# Mutations in a minibinder against a peanut cystatin domain

A lone tryptophan, carried on a loop beside several β-strands, marked the binding site on the target, a cystatin domain-containing protein from peanut (Arachis hypogaea). Every structure and every verdict on binding below came from prediction, not measurement.

Target sequence: MATPSTEIIGGWNVIKDLSSPTVTEVAIFAIEKGSTDLKLERVLHGQSQVVSGFQYLLVLSATTGNESNKYLAIVLQPANKESELIFFAPYLI

Starting binder: MESREEIISAILRILARFYQRVRFNRKFNREVMREVIREAQRIAAKIEEAVERGETTVTVTITTKNPKARELLRELYRELQSFLRRANSQ

Computed backbone of the complex, before any changes:
């Protein structure tokens, strides 16, 4: 019988490996689409959701010049379509 | 009591749902959108602080003038307030 995945369909799962190539690529996509001058420093928190593809909720640190700030990003990565930046904004929590 | 990471994760999920609703209301100009984002995060920050202090109620002031934006922020507040009450129920 198929894998005993514990992922809840429609539920969010906290990402354990924040430095994976997959998460890093999504974070870079969000930075590039959501800003003109930010450079990704680190992914601070992430959650993913299965939605005929994946949806990511990420808290990122990113720099402009010598200044480091935090940002919230929501990225939709459909199975058969290009990724879309849903939301990108400074994170003040 | 839940860990700080669990609290933050829950708040972020509530914010994500709110931002998806805001995105579907593409009638906001840039200034209104910026106000909504700032106010949403201010409310969420107050809720996080209240969870940590063991409080069950937070009052907030919504300053944006746009009627639709105010309605959406009130909905966010109600969701976050409900979370706060559940997190610290006595």
């Amino acid at each position: 019988m198929a894998t005993p995945s514990t992922e809840i369909i429609g539920g969010w799962n906290v990402i354990k490996d924040l430095s994976s190539p997959t998460v890093t690529e999504v974070a870079i996509f969000a930075i590039e689409k959501g800003s003109t001058d930010l450079k990704l420093e680190r992914v601070l928190h992430g959650q993913s959701q299965v939605v005929s593809g994946f949806q990511y909720l990420l808290v990122l640190s990113a720099t402009t010049g010598n200044e480091s700030n935090k940002y919230l990003a929501i990225v939709l990565q459909p199975a058969n379509k290009e990724s879309e930046l849903i939301f990108f904004a400074p994170y003040l929590i | 009591m839940e860990s700080r990471e669990e609290i933050i994760s829950a708040i972020l999920r509530i914010l994500a749902r709110f931002y998806q609703r805001v995105r579907f209301n593409r009638k906001f100009n840039r200034e209104v959108m910026r106000e909504v984002i700032r106010e949403a995060q201010r409310i969420a920050a107050k809720i996080e602080e209240a969870v940590e202090r063991g409080e069950t109620t937070v009052t907030v002031t919504i300053t944006t003038k746009n009627p639709k934006a105010r309605e959406l922020l009130r909905e966010l507040y109600r969701e976050l307030q409900s979370f706060l009450r559940r997190a610290n129920s006595q």

On helix 1 of the starting binder, Leu12 lay against target His45, Val59 and Tyr91, Ala16 against target Leu57, and Tyr19 against a hydrophobic patch. Binder Ser9, Arg13, Gln20 and Arg23 supplied polar contacts. On helix 2, Ile37 met target Phe87 and Ala89, while Gln41 hydrogen-bonded to the target backbone at Pro90 and Leu92. Each candidate was made from, and compared with, the best design up to that point, called the reference.

## 1. Y19H

Y19H was a predicted gain for binding and was carried forward. The tyrosine had rested on target Leu72, Ile74 and Phe87, whereas histidine lay against Ile74 and Ile86. The binder shifted, gaining hydrogen bonds to target Trp12 from the Ala16 backbone, to target Gln49 from Gln20 and to target Gln55 from Arg23, while its Leu12 and Arg13 lost some packing. The smaller ring may have let helix 1 settle toward these polar partners.

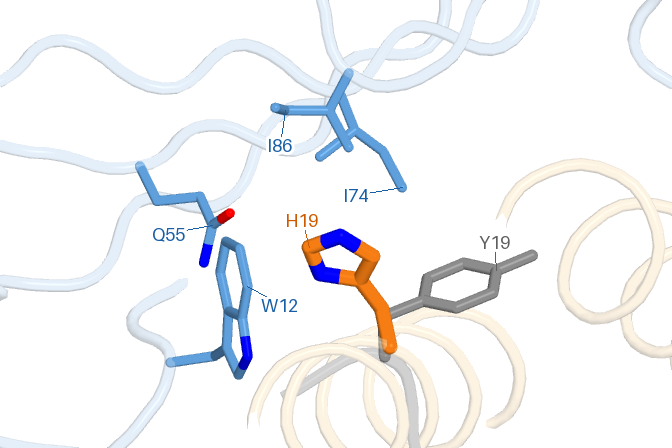
Y19H near target Trp12, Gln55, Ile74 and Ile86, with the old binder laid onto the new pose, the old side chain gray, the new one orange and target residues blue. Each close-up shows one of several predicted models, with close polar atoms joined by dashes; the text counts only contacts that most of the models share.

## 2. E2Y, Q20D and V51I

Per the model, E2Y, Q20D and V51I together probably impaired recognition of the target severely, and the reference stood. Binder Gln20 had hydrogen-bonded to target Gln49, while Glu2, in a loop, and Val51, in helix 2, had no lasting target contacts. The candidate could not be placed reliably, and no single mutation could be blamed.

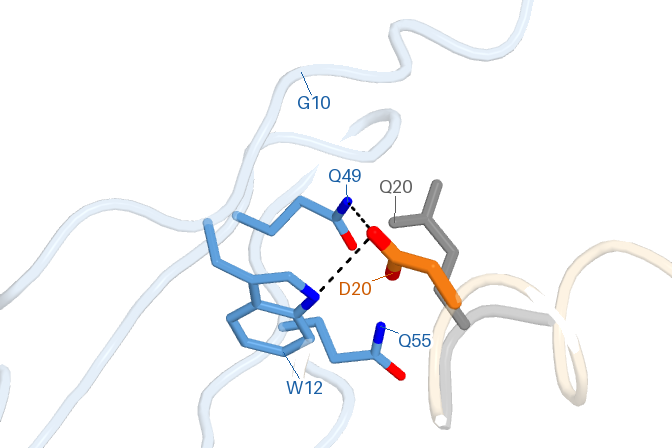
Q20D with target Trp12, Gln49 and Gln55.

## 3. R13L and Q20D

With R13L and Q20D in place, the binder was predicted to outperform the reference, which it replaced. On helix 1, Arg13 had touched target Val14, and leucine reached Trp12 and Gln47 as well. Asp20 kept the hydrogen bond to target Gln49 and added others to Trp12 and Gln55. A carboxylate suits such indole and amide donors, although the credit could not be divided between the mutations. Asp20 was evidently tolerable here, suggesting that the preceding loss involved its companions.

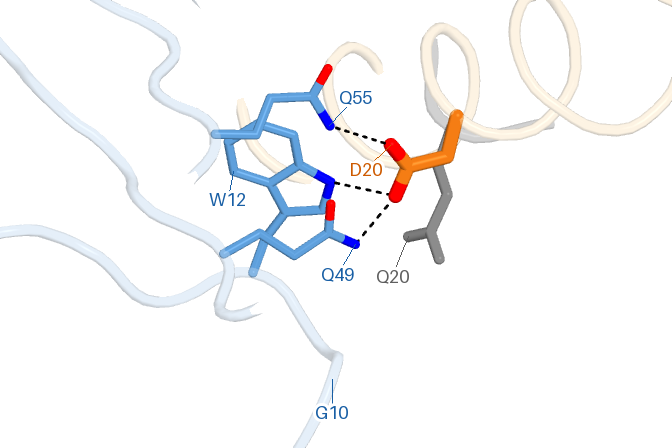
Q20D among target Gly10, Trp12, Gln49 and Gln55.

## 4. L12G

For L12G, the model expected binding to fall sharply, and leucine was retained. Binder Leu12 had packed against target His45, but the glycine variant had no dependable placement. Removing the side chain probably cost hydrophobic contact and may also have loosened helix 1.

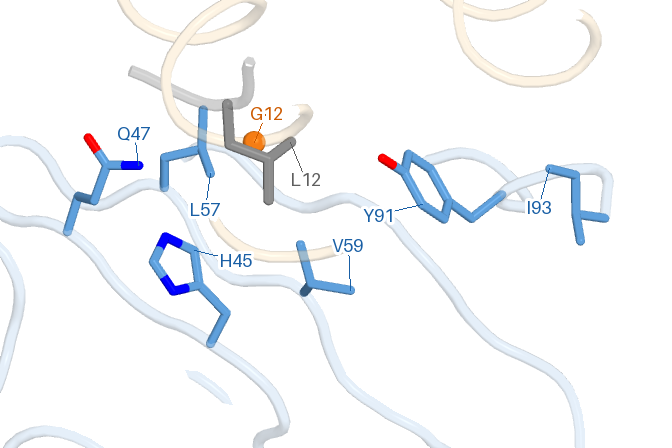
L12G with target His45, Leu57, Val59 and Tyr91.

## 5. L12E, D20N and R34Q

The combination of L12E, D20N and R34Q was a large predicted loss and was discarded. Glu12 exchanged leucine's packing for hydrogen bonds to target His45 and Tyr91, also lying against the latter. Asn20 still bonded to target Gln49 and Gln55, but not Trp12. On helix 2, Gln34 bonded to the target Ile86 backbone, where arginine had leaned on Phe87. Partly burying a charge at binder position 12 and losing the indole bond were both plausible costs.

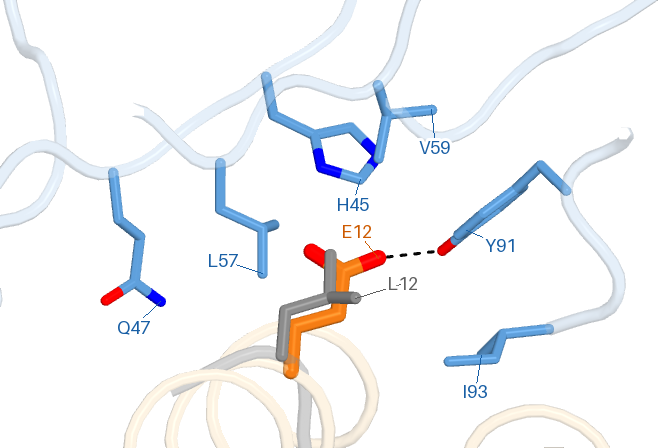
L12E with target His45, Val59 and Tyr91.

## 6. A16L

According to the model, A16L probably did great harm to recognition, leaving the reference unchanged. Ala16, in helix 1, had sat against target Trp12 and hydrogen-bonded to it through the backbone. No reliable complex emerged with leucine, whose bulk probably prevented so close an approach.

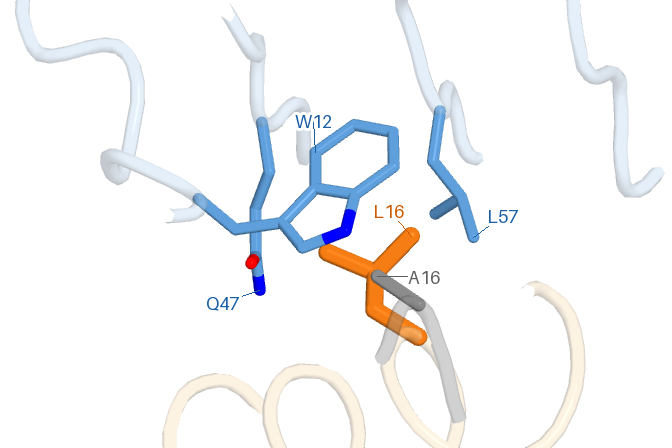
A16L with target Trp12, Gln47 and Leu57.

## 7. A45F

Carrying A45F, the binder fell far short of the reference in predicted binding and was set aside. Both alanine and phenylalanine at this helix 2 position contacted target Leu92 and Ile93, and binder Ile8 gained contact with the latter. The contacts did not explain the loss, although the ring may have crowded the target's C-terminus.

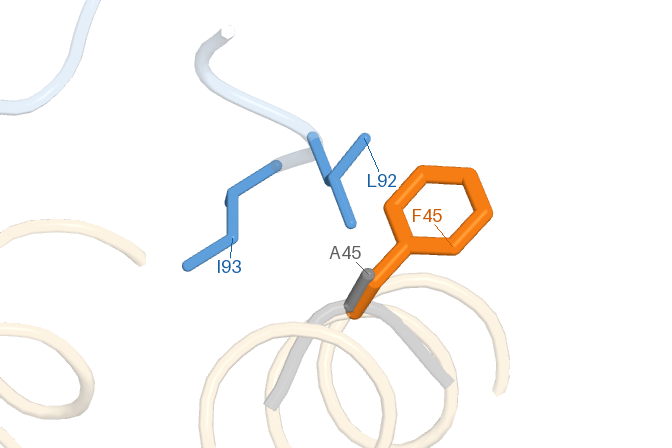
A45F beside target Leu92 and Ile93.

## 8. I8E, H19F and D20Q

For I8E, H19F and D20Q, binding was expected to drop steeply, and none was kept. Glu8, early in helix 1, lost isoleucine's marginal contact with target Tyr91. His19 had bonded to target Gln55 and lain on Ile74 and Ile86, whereas phenylalanine moved to Leu72 and Phe87. Of aspartate's hydrogen-bond partners, Gln20 kept only target Gln55. The binder shifted and lost its backbone bond to target Trp12. The contacts resembled the starting ones, suggesting that the earlier gains had been undone.

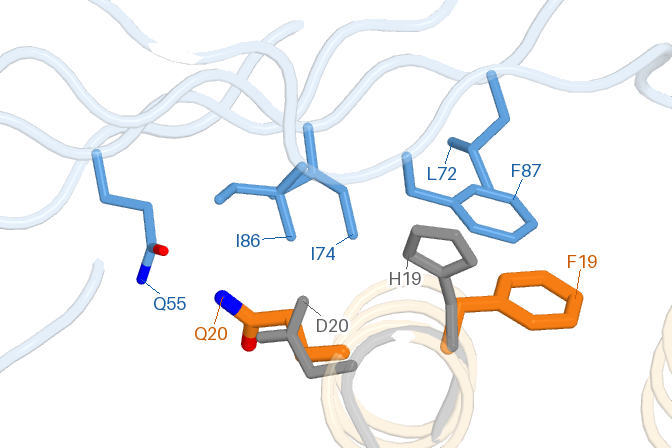
D20Q and H19F with target Gln55, Leu72, Ile74 and Phe87, the old binder laid onto the new pose.

## 9. A16G

A16G counted as a gain for modelled binding and gave the new reference. Glycine gave up alanine's packing against target Trp12 but kept the backbone hydrogen bond. The backbone bond to target Gln47 passed from binder Ser9 to Leu12, and His19 lost its bond to target Gln55. Together with A16L, this suggested that close approach mattered more here than glycine's usual cost to helix stability.

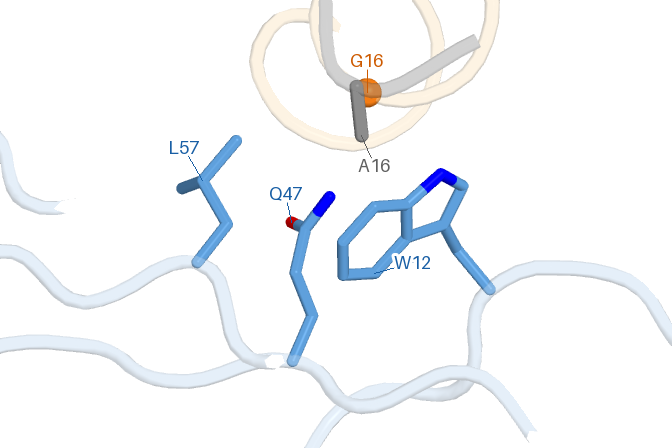
A16G with target Trp12, Gln47 and Leu57.

## 10. E79D

Per the model, E79D probably left recognition intact, and the reference stayed. Neither acid at this helix 3 position made persistent contact with the target, consistent with a neutral result.

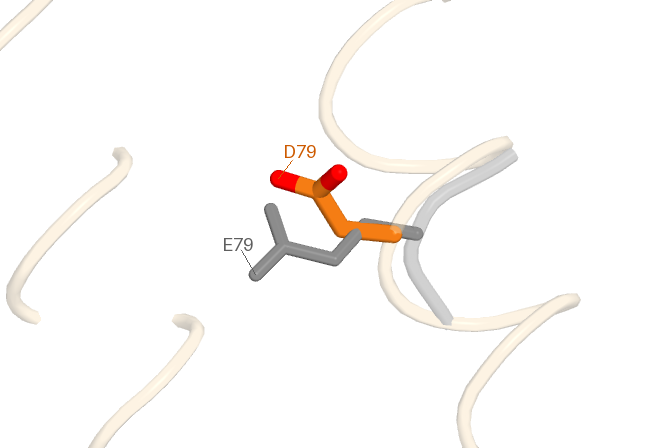
E79D, with no target residue near enough to draw.

## 11. S9N and I11M

With S9N and I11M in helix 1, the binder was predicted to underperform the reference by a wide margin and was dropped. Ser9 had grazed target Val14 and His45, and asparagine settled against Val14. Met11 lost isoleucine's slight contact with target Ile93. Binder Ile8 and Leu12 gained packing, so the contacts offered no clear reason for so large a decline.

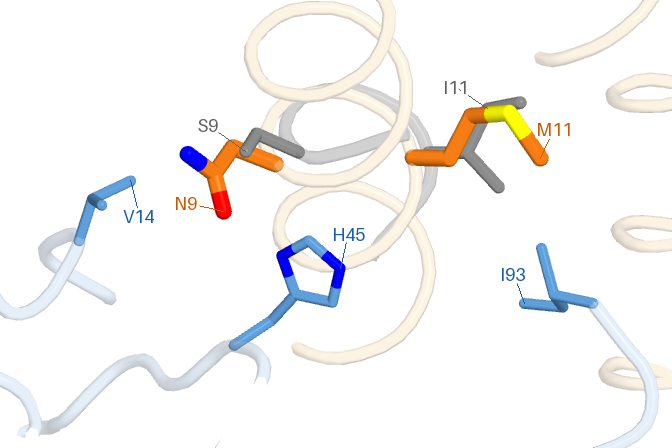
S9N and I11M near target Val14, His45 and Ile93.

## 12. S9T, V58A and S89A

For S9T, V58A and S89A, the model expected binding to rise, and all three entered the reference. Thr9, like serine, only brushed target Val14 and His45. Binder loop positions 58 and 89 had no stable target contact before or after. His19 regained its hydrogen bond to target Gln55, perhaps through a small adjustment of helix 1, but the gain could not be traced to one mutation.

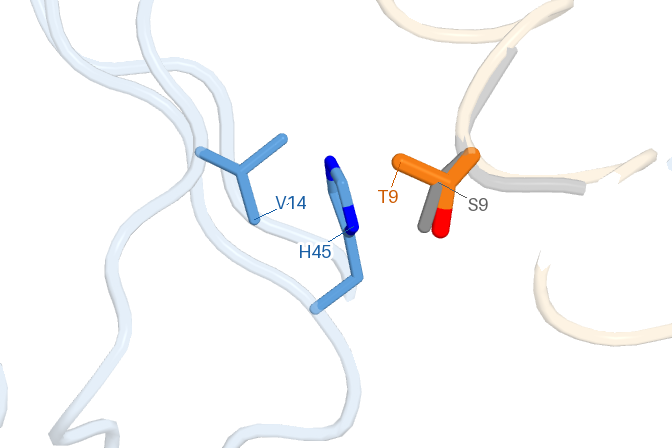
S9T beside target Val14 and His45.

## 13. R34D and R42M

The helix 2 pair R34D and R42M was a non-event for predicted binding and was not adopted. Asp34 kept only a trace of arginine's contact with target Phe87, and position 42 skimmed target Leu92 with either side chain. Binder Asp20 lost its bond to target Gln55. Neither arginine appeared essential.

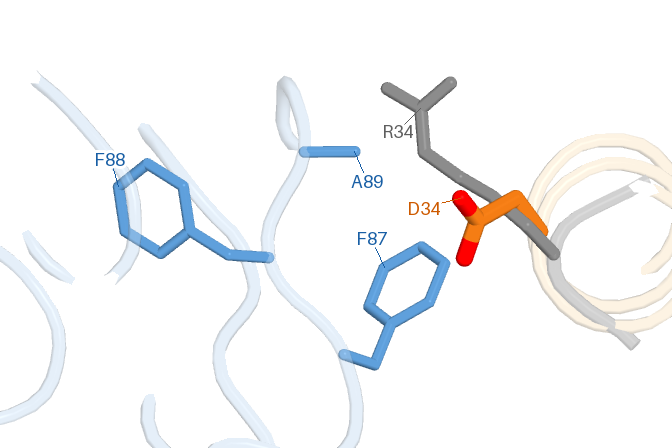
R34D near target Phe87, Phe88 and Ala89.

## 14. I8E, F24Y and R38I

In the model, I8E, F24Y and R38I probably enhanced recognition, and the candidate became the reference. Glu8 packed against and hydrogen-bonded to target Tyr91, which isoleucine had scarcely reached. Tyr24, late in helix 1, met the target's Ile8, where phenylalanine had lacked a regular partner. Ile38, on helix 2, preserved arginine's contact with target Phe87, offering the ring a wholly nonpolar neighbour. Binder Leu12 also gained contact with target Val59, and binder Arg34 a bond to the target Phe88 backbone. Any of the three could have contributed, and I8E had also appeared in a losing combination.

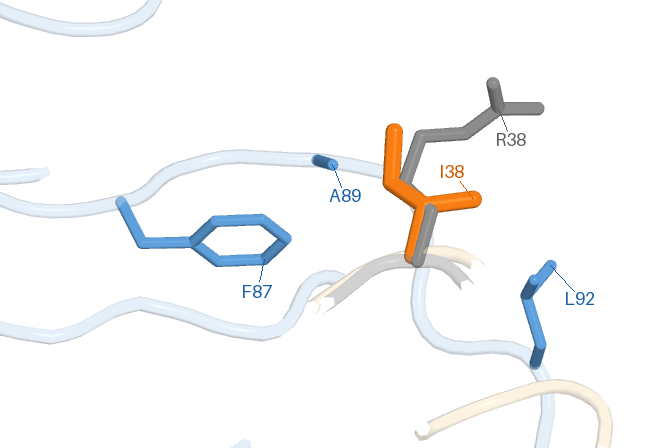
R38I near target Phe87, Ala89 and Leu92.

## 15. L13F

With L13F in place, the binder trailed the reference in predicted binding, so leucine stayed. Leu13, in helix 1, had fitted against target Trp12, Val14 and Gln47. Phenylalanine packed only against Trp12, though its backbone bonded to Gln47. The flat ring probably matched this surface less well than a branched chain.

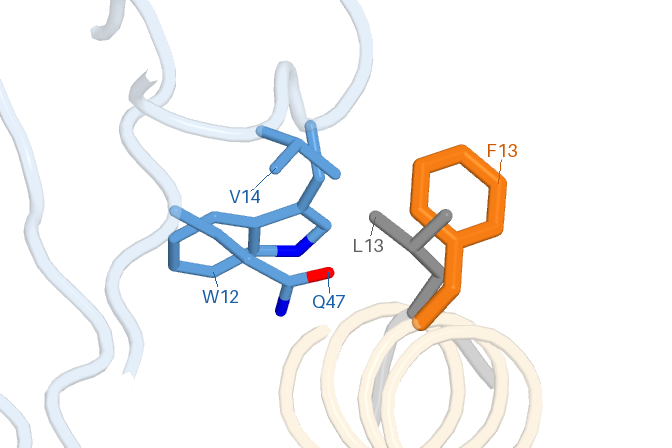
L13F with target Trp12, Val14 and Gln47.

## 16. I37M

For I37M, binding was expected to hold, and the reference was unchanged. Both side chains reached from helix 2 to target Phe87, suggesting that this hydrophobic contact tolerated some variation in shape.

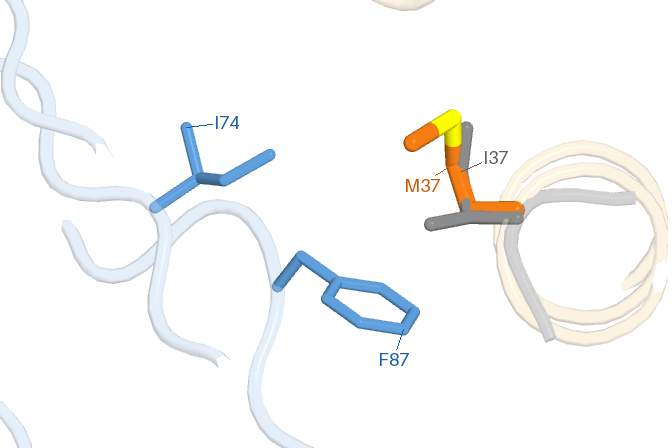
I37M beside target Ile74 and Phe87.

## 17. I11M, L12Y and G16L

Together, I11M, L12Y and G16L were a heavy loss for computed binding and were rejected. Along helix 1, Ile11 had lightly touched target Ile93, Leu12 had engaged target His45, Gln47 and Val59, and Gly16 had bonded to target Trp12. No trustworthy binding mode was found. Leucine at position 16 had already been damaging alone, making it a likely contributor.

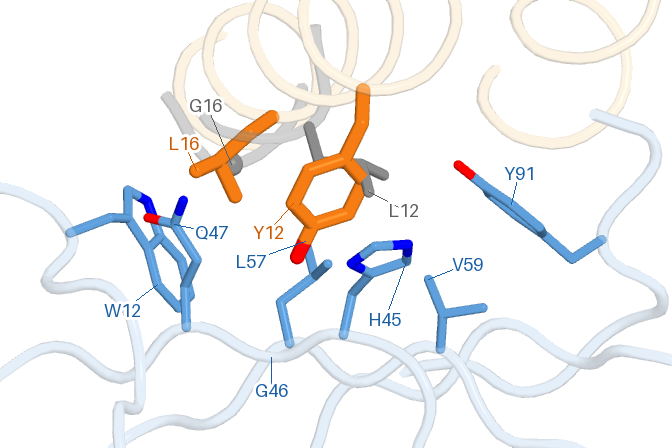
L12Y and G16L with target Trp12, His45, Gln47, Leu57 and Val59.

## 18. I11V, L12I and R30K

Per the model, I11V, L12I and R30K probably weakened recognition greatly, and the reference remained. Val11 made fuller contact with target Ile93. Ile12 retained target His45 and Gln47 but traded Val59 for Leu57 and Tyr91. On helix 2, Lys30 lost arginine's salt bridge to target Glu84, and elsewhere binder Glu8 and Glu48 lost packing. The missing bridge or the β-branching at position 12 might explain why conservative mutations cost so much.

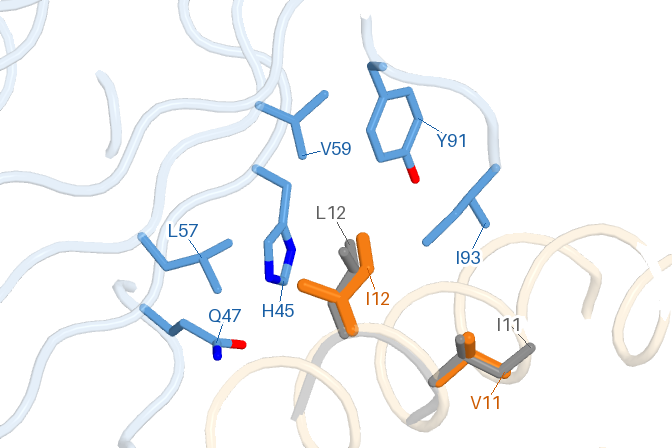
L12I and I11V with target His45, Leu57, Val59, Tyr91 and Ile93.

## The final design and the target's preferences

Candidate 14 was the best overall, with far better predicted binding than the start. It carried I8E, S9T, R13L, A16G, Y19H, Q20D, F24Y, R38I, V58A and S89A.

Final binder: MESREEIETAILLILGRFHDRVRYNRKFNREVMREVIIEAQRIAAKIEEAVERGETTATVTITTKNPKARELLRELYRELQSFLRRANAQ

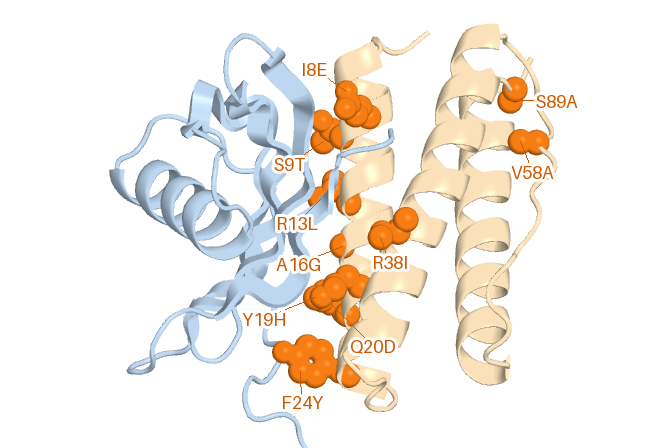
The final complex, with the target pale blue, the binder pale orange and side chains that differ from the start as orange spheres.

The predictions favored a first helix lying close to target Trp12, with glycine at binder position 16 and leucines at 12 and 13 covering target His45, Val59, Val14 and Trp12. Histidine was preferred to tyrosine at 19, beside target Ile74. The better designs also had aspartate at 20, bonding to target Trp12 and Gln49, and the best added Glu8 against target Tyr91 and Tyr24 against target Ile8, though all three were tested only in combinations.

On helix 2, the favored design placed hydrophobic side chains at 37 and 38 against target Phe87, paired Arg30 with target Glu84, and bonded Gln41 to the target's C-terminal backbone. The predictions argued against bulk at binder positions 16 and 45, phenylalanine at 13, and replacing Leu12, since every candidate that did so fared far worse.